The target is 7,8-dihydroneopterin aldolase from Bacillales.

Target sequence: MDSIRITGMVFFGYHGVFAEEQKIGQRFYVNVELYLDLAAAALSDEVSDTVDYGQVYKLVRDIVEGEPKKLIEAVAGEISNRVFAEYPQVMRIVVEVIKPSAPVPGIFDQVSARLDRNRNRNSADLPVQDTGSEVHPSERS

Starting binder: MSAEEFARLIVKKVGLKVLGKEILIKEIEVAKAKQGNYNIYFVRIEDFNGYSYNFVIMKDLRNPKRIFVYVSMQRADLETGKVTIGKIKLILN

A model of the two together, with the target as the first chain:
């Protein structure tokens, strides 16, 4: 499936489990890959046929620079949810949120959370199959 | 020794021994936490050369000479728009 990638985004945020970590803040790195059908945009050369990656960048920035969360998983989750809500043509997203200076004594490079989500995983408005097949075997009397 | 005094000492050691320079601190903010057998210092620095640094310093209270130091640094060149990013992890003994 075709995709648009935005990699190496860096924002200063206040996420962390320690209150002191949230007070001081740190830089977080974000990678995003948006899966969508790009065939129409590749032919039309129209911005309306694709996702504006400049707008996605701003969305990610607002979340990472915004209200502090304890977990980078929660940051990644909010990015995923907001992208699906605001960009209907996106079918799948991969989000990686990286904390380069995790307060864990040891030798390693960094800690990250990588979420891979398909749009229809949480849809409540799936067609008749979703309603009919699950409706209640006991009600078939 | 205060948390800020300790952080400044570690920042000086890392600057001279590992970065090859003294970090000329313009602004510093320090918050100290404790978890298990570690004192953890969260440090934010702005220097006079336009670099921003984040240090996470973890002092092992059972082996107090062992200090884990994570450093991340960033400089934006306002004239060219280029961003320089560095990360360093080390153990001081």
């Amino acid at each position: 499936m075709d995709s648009i990638r935005i990699t190496g985004m860096v924002f200063f945020g206040y996420h962390g489990v320690f209150a002191e970590e949230q007070k001081i803040g740190q830089r977080f790195y974000v990678n995003v890959e948006l899966y969508l059908d790009l065939a129409a945009a590749a032919l039309s050369d129209e911005v309306s046929d694709t996702v504006d990656y400049g707008q996605v960048y701003k969305l990610v920035r607002d979340i990472v620079e915004g209200e502090p969360k304890k977990l980078i998983e929660a940051v990644a989750g909010e990015i995923s949810n907001r992208v699906f809500a605001e960009y209907p043509q996106v079918m799948r997203i991969v989000v990686e949120v990286i904390k380069p200076s995790a307060p864990v004594p040891g030798i390693f490079d960094q800690v990250s959370a990588r979420l891979d989500r398909n749009r229809n995983r949480n849809s409540a408005d799936l067609p008749v199959q979703d309603t009919g097949s699950e409706v209640h075997p006991s009600e078939r009397s | 020794m205060s948390a800020e005094e300790f952080a400044r000492l570690i920042v000086k050691k890392v600057g001279l021994k590992v970065l090859g320079k003294e970090i000329l601190i313009k602004e510093i903010e320090v918050a100290k936490a404790k978890q298990g057998n570690y004192n953890i210092y969260f440090v934010r620095i702005e220097d006079f050369n336009g670099y921003s640094y984040n240090f996470v310093i973890m002092k092992d209270l059972r082996n107090p000479k062992r200090i884990f130091v994570y450093v991340s640094m960033q400089r934006a060149d306002l004239e060219t728009g280029k961003v320089t990013i560095g990360k360093i992890k080390l153990i001081l003994n």

All the structures here are computed models, so every effect on binding is a prediction, not a measurement.

## Trial 1: S72->D and L78->E

The S72->D, L78->E variant is a keeper, predicted to bind better than the starting design. On binder strand 4, S72 only grazes target S101. The aspartate forms a salt bridge and a backbone hydrogen bond with target R27, hydrogen-bonds to target Y29 and rests against target P100. R27 also trades a hydrogen bond with binder Q74 for one with binder S52.

Binder position 78, in a loop, makes no lasting contact either way. The likely source of the gain is the new carboxylate beside an arginine, although it is not tested alone. Both replacements enter the running best.

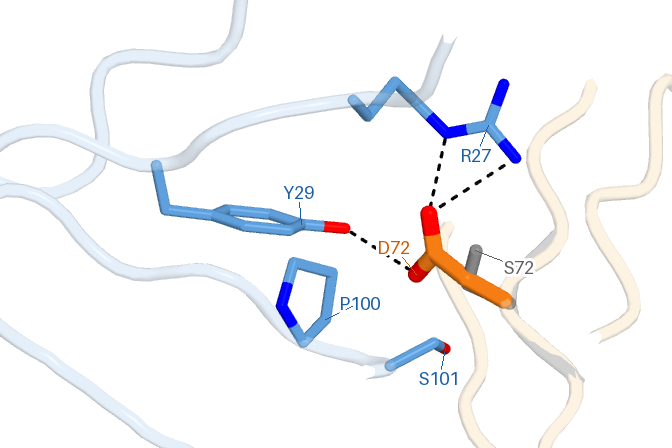
S72->D, with the old side chain in gray, the new one in orange, and target R27, Y29, P100 and S101 in blue. Throughout, dashed lines are the polar contacts of just the one model drawn; the text counts only contacts that most of the models share.

## Trial 2: E29->K and F42->D

Put simply, E29->K with F42->D is predicted to make this binder stick far less tightly than the running best. F42, on binder strand 2, lies against target F18, E20, E21, I24 and P103, while E29, on strand 1, touches target I24. The variant cannot be placed reliably on the target, so its contacts are unknown. I suspect the cost comes from stripping an aromatic ring off a largely hydrophobic patch and putting a negative charge near target glutamates, but the charge reversal at 29 may contribute. Neither is kept.

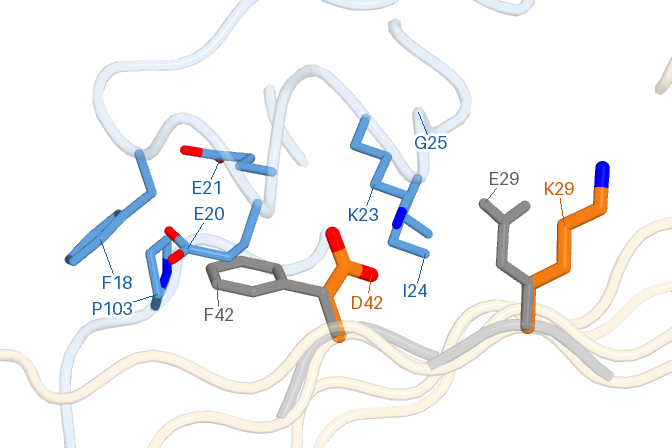
F42->D and E29->K, with the variant laid onto the earlier pose, near target F18, E20, E21, I24 and P103.

## Trial 3: F55->W

The F55->W replacement leaves predicted affinity about where it was. This position is on binder strand 3, between residues that touch the target, yet neither ring makes a sustained contact with it. That probably explains why the extra bulk matters so little. F55 stays.

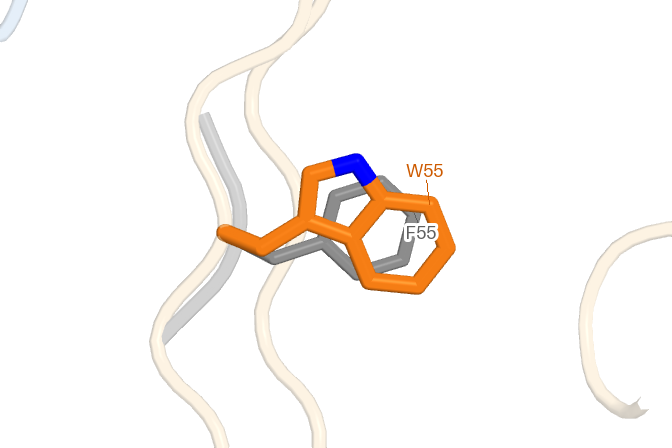
F55->W, with no target residue close enough to be drawn.

## Trial 4: M73->Q and K87->Y

For the M73->Q, K87->Y variant, the prediction is no real gain or loss. On binder strand 5, K87 has a salt bridge to target D109 and a hydrogen bond to target Q110. Tyrosine hydrogen-bonds to both and leans on target P100, which may make up for the missing charge. On strand 4, Q73 gives up only methionine's faint contact with target R27. Neighboring contacts shuffle, and the running best is unchanged.

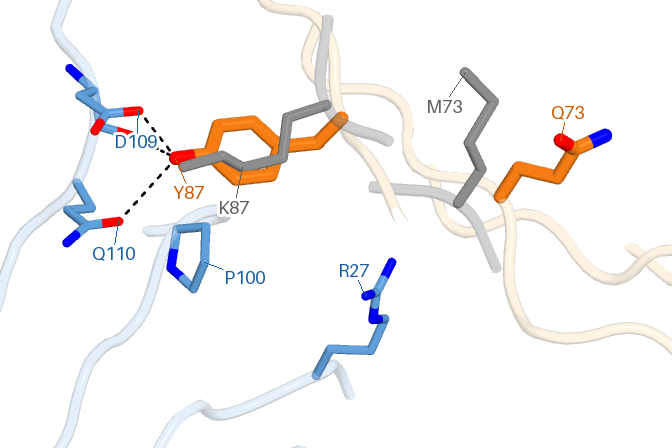
K87->Y and M73->Q beside target R27, P100, D109 and Q110.

## Trial 5: Q35->A

With Q35->A, the binder is expected to stick much as before. Glutamine and alanine at this strand 1 position both sit against target F18, suggesting that the amide adds little to the contact. The running best retains Q35.

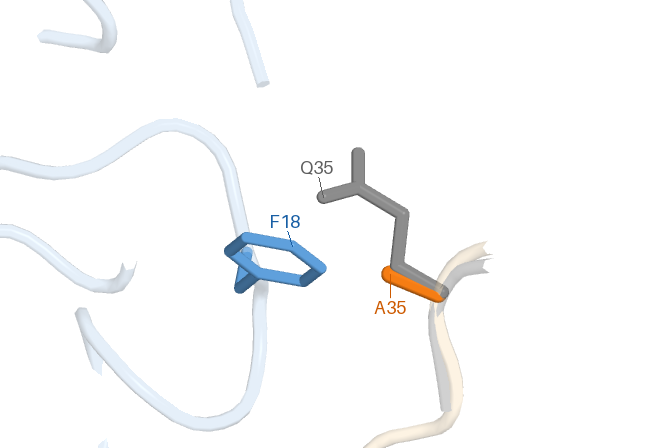
Q35->A next to target F18.

## Trial 6: Q74->I and I85->M

Together, Q74->I and I85->M spare predicted affinity without improving it. On binder strand 4, isoleucine lies against target R27 as glutamine did. On strand 5, I85's packing against target Y29 gives way to a methionine that only brushes target V10 and Y29. Binder S52 also loses a hydrogen bond to R27. These losses appear tolerable, but neither replacement is carried forward.

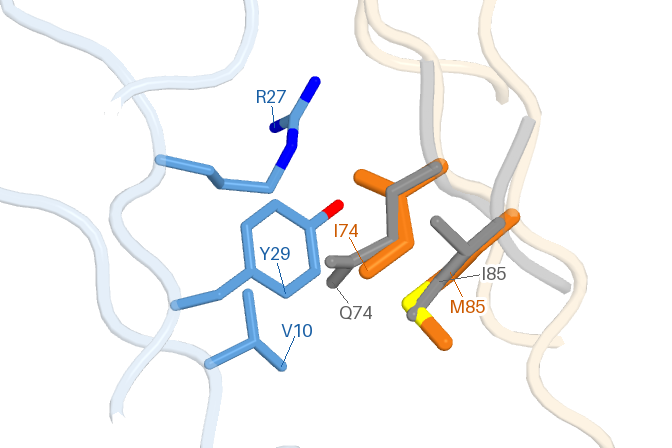
Q74->I and I85->M with target V10, R27 and Y29.

## Trial 7: Y70->Q

The Y70->Q variant is predicted to bind better and becomes the running best. On binder strand 4, tyrosine contacts target S101, A102 and F108 and hydrogen-bonds to the backbone of target V104 and G106. Glutamine keeps S101, F108 and the V104 bond. It gains no partner, so the contacts alone do not explain the improvement. Perhaps a slimmer, flexible polar side chain fits this target loop more comfortably.

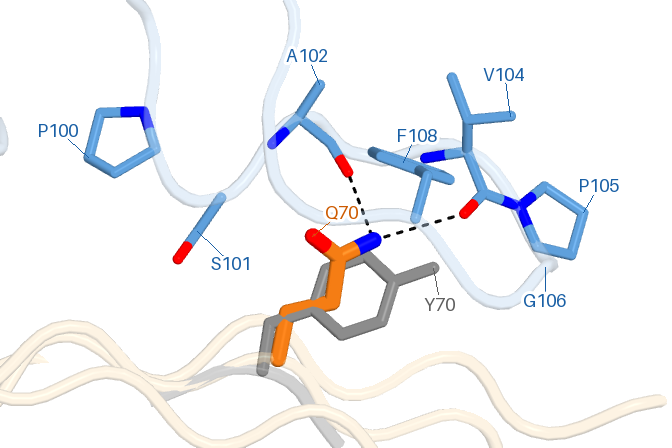
Y70->Q beside target S101, A102, V104, G106 and F108.

## Trial 8: S52->E and K89->L

S52->E with K89->L makes the binder stick less tightly in the model. S52, on binder strand 3, holds target R27 through hydrogen bonds that include a backbone one, whereas glutamate scarcely reaches it despite the complementary charge. On strand 5, K89 lies along target D109 and hydrogen-bonds to the backbone of target P100 and D109. Leucine's side chain cannot donate such bonds and merely skims target I107.

Binder K87 takes over those backbone sites but abandons its salt bridge to D109 and its bond to target Q110. Either replacement could be responsible, and both are dropped.

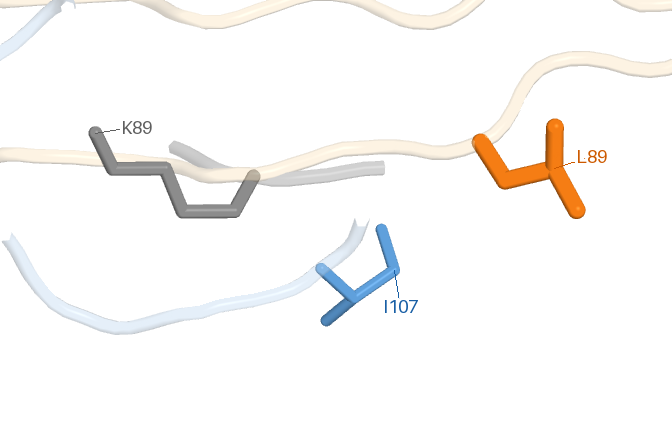
K89->L near target I107, with the old binder laid onto the new pose.

## Trial 9: A31->Y and V56->A

The A31->Y and V56->A replacements compromise predicted affinity. On binder strand 1, tyrosine keeps alanine's contacts with target E20 and I24 and adds target K23, while binder R44 takes over from binder E29 against I24. On strand 3, trimming V56 preserves contact with target P103 but loses target S101. Looser packing there is a plausible cause, though the rearrangement around the tyrosine could also matter. Neither is kept.

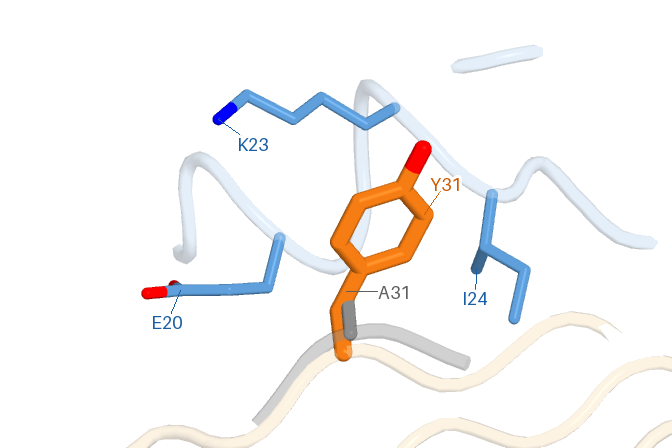
A31->Y with target E20, K23 and I24.

## Trial 10: F68->K and I85->R

The F68->K, I85->R variant is one to keep, with better predicted binding. On binder strand 4, F68 rests on target P105 and G106. Lysine stays against G106 and hydrogen-bonds to the backbone of target V104 and G106, a natural pairing of an amino group with a loop's carbonyls. On strand 5, arginine contacts target V10, where isoleucine contacted target Y29.

Binder Q70 and I91 lose their packing against target F108 and I107, respectively. The new hydrogen bonds may outweigh that, but the credit belongs to the pair, and both join the running best.

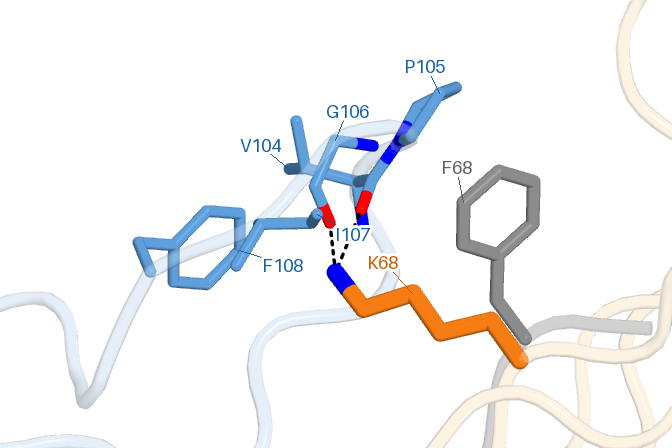
F68->K alongside target V104 through F108.

## Trial 11: K32->E and K68->Q

Put simply, K32->E with K68->Q leaves the predicted grip about the same. Binder position 32, on strand 1, is at the fringe of target E20 with either charge. Q68 preserves the hydrogen bonds to the backbone of target V104 and G106, though it no longer packs against G106, and binder Q70 regains target F108. This suggests that position 68 needs a hydrogen-bond donor more than a charge. The running best keeps both lysines.

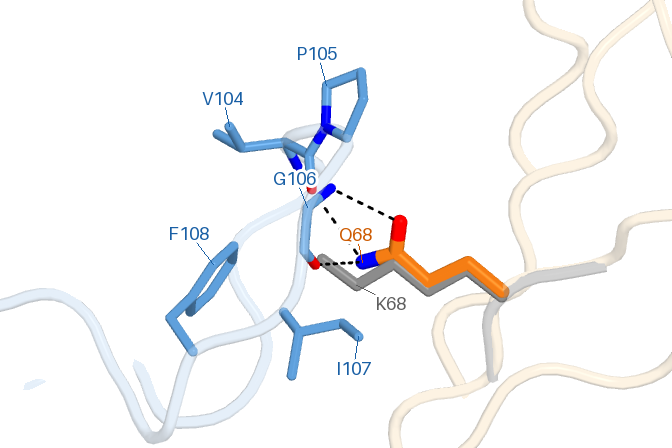
K68->Q alongside target V104 through F108.

## Trial 12: K68->P and V71->N

The K68->P and V71->N replacements, both on binder strand 4, sharply reduce computed affinity. Proline touches target P105 but cannot supply lysine's hydrogen bonds to target V104 and G106, which pass to binder Q70. Position 71 remains marginal, near target S101 and now P100. Farther away, binder I40 loses target P103, and binder R85 loses target V10. Proline fits poorly in a strand and asparagine favors one less than valine does, so the sheet itself may suffer. Both are discarded.

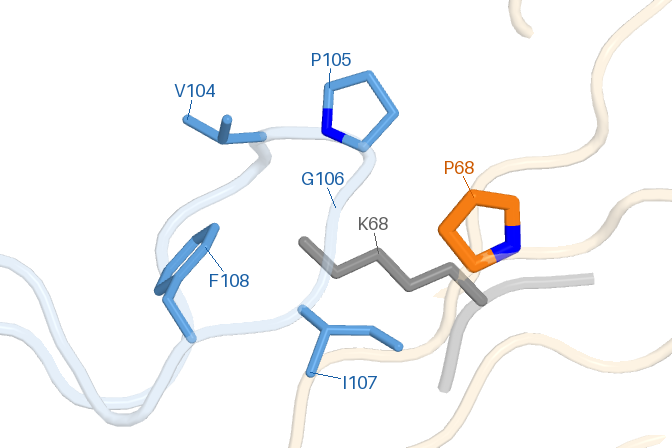
K68->P alongside target V104 through F108.

## Trial 13: M58->F

The M58->F variant is predicted to bind worse and is dropped. From binder strand 3, either side chain contacts target P103, V104 and P105, so the differences lie with the neighbors. Binder I40 loses P103, and binder K68 exchanges its bonds to the backbone of target V104 and G106 for one to P105, although binder Q70 picks up V104. My reading is that flexible methionine molds to this loop, while a rigid ring disturbs the surrounding fit.

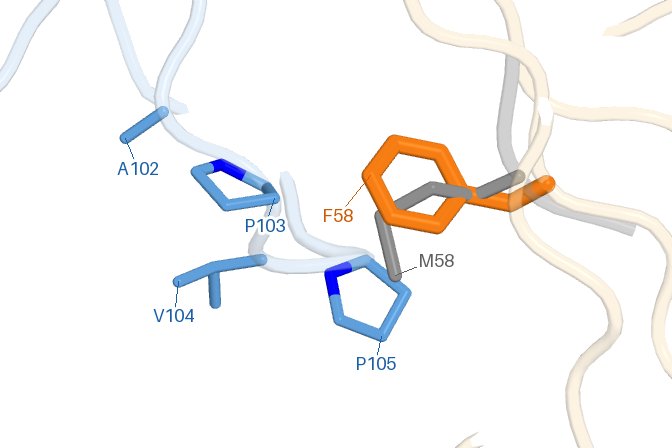
M58->F with target A102, P103, V104 and P105.

## Trial 14: Q70->Y

Restoring tyrosine through Q70->Y is expected to make the binder stick less tightly. In the running best, Q70 touches target S101 and hydrogen-bonds to the backbone of target A102. Tyrosine keeps S101, adds target F108 and bonds to the backbone of target V104 and G106. Meanwhile, binder K68 loses its V104 bond, binder D72 its packing against target Y29, and binder K87 its salt bridge to target D109.

The ring may make its contacts at its neighbors' expense. Competition with K68 cannot be the whole story, because glutamine is also preferred in trial 7, with F68 present. Q70 stays.

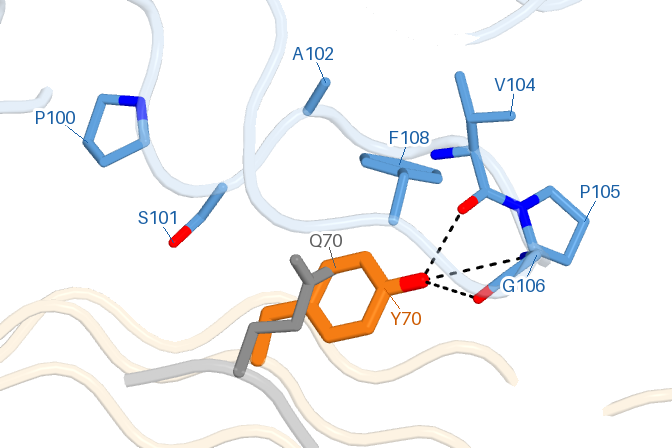
Q70->Y beside target S101, A102, V104, G106 and F108.

## Trial 15: V56->A and K87->Q

The V56->A and K87->Q replacements lower predicted affinity. On binder strand 3, alanine again keeps target P103 and loses target S101. On strand 5, glutamine retains the hydrogen bond to target Q110 but cannot form the salt bridge to target D109. Binder N54 and Q70 find new backbone hydrogen bonds, while binder I40 and R85 lose packing. V56->A is shared with trial 9, which casts suspicion on it, but it is never tested alone. Neither replacement is kept.

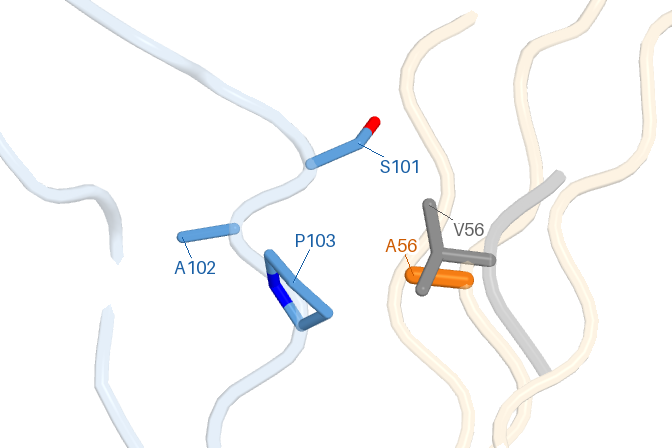
V56->A with target S101, A102 and P103.

## Trial 16: V71->I and R85->E

The V71->I, R85->E variant is set aside, with weaker modelled binding. On binder strand 4, either residue at 71 only grazes target S101. On strand 5, glutamate replaces arginine's packing against target V10 with glancing contacts to V10 and Y29. Binder S52 also loses its backbone bond to target R27, binder D72 its packing against target Y29, and binder K87 its salt bridge. A negative charge at 85 may unsettle this side of the interface, though the larger residue at 71 cannot be excluded.

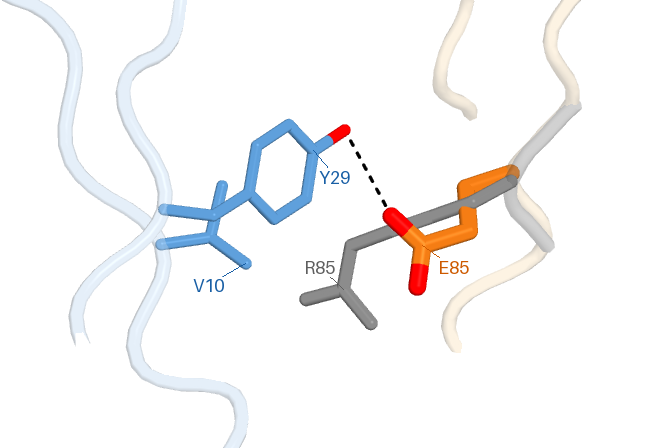
R85->E near target V10 and Y29.

## The final design

The best design overall comes from trial 10. It carries S72->D, L78->E, Y70->Q, F68->K and I85->R, and is predicted to bind far better than the start, with a confidently modelled interface.

Final binder: MSAEEFARLIVKKVGLKVLGKEILIKEIEVAKAKQGNYNIYFVRIEDFNGYSYNFVIMKDLRNPKRIKVQVDMQRADEETGKVTRGKIKLILN

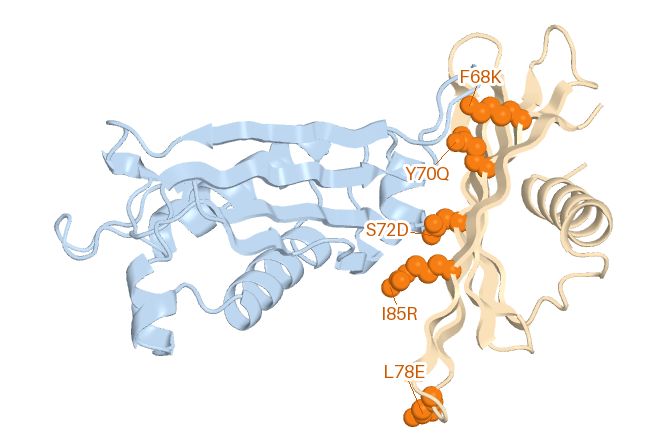
The whole final complex, with the target in pale blue, the binder in pale orange and the side chains that differ from the start as orange spheres.

## What this target wants

The predictions favor hydrophobic packing from binder strands 1 to 3. F42 and I40 cover the patch around target F18 and P103, while V56 and a flexible M58 fit against the target loop from S101 to P105.

On strands 4 and 5, they favor polar partners. Lysine or glutamine at binder position 68, glutamine at 70 and lysine at 89 offer hydrogen bonds to the target's loop backbone. Aspartate at 72 engages target R27 and Y29, with binder S52 also holding R27 from strand 3. Binder position 87 appears to need a side chain that reaches both target D109 and Q110, as lysine and tyrosine do.

The clearest things to avoid are phenylalanine at binder position 58 and tyrosine at 70, each tested alone. Paired replacements also argue, less directly, against acidic residues at 42, 52 and 85, alanine at 56, proline at 68 and leucine at 89. Along this target's loop, the predictions favor side chains that fit with their neighbors over bulkier ones, even when the bulkier ones touch more of the target.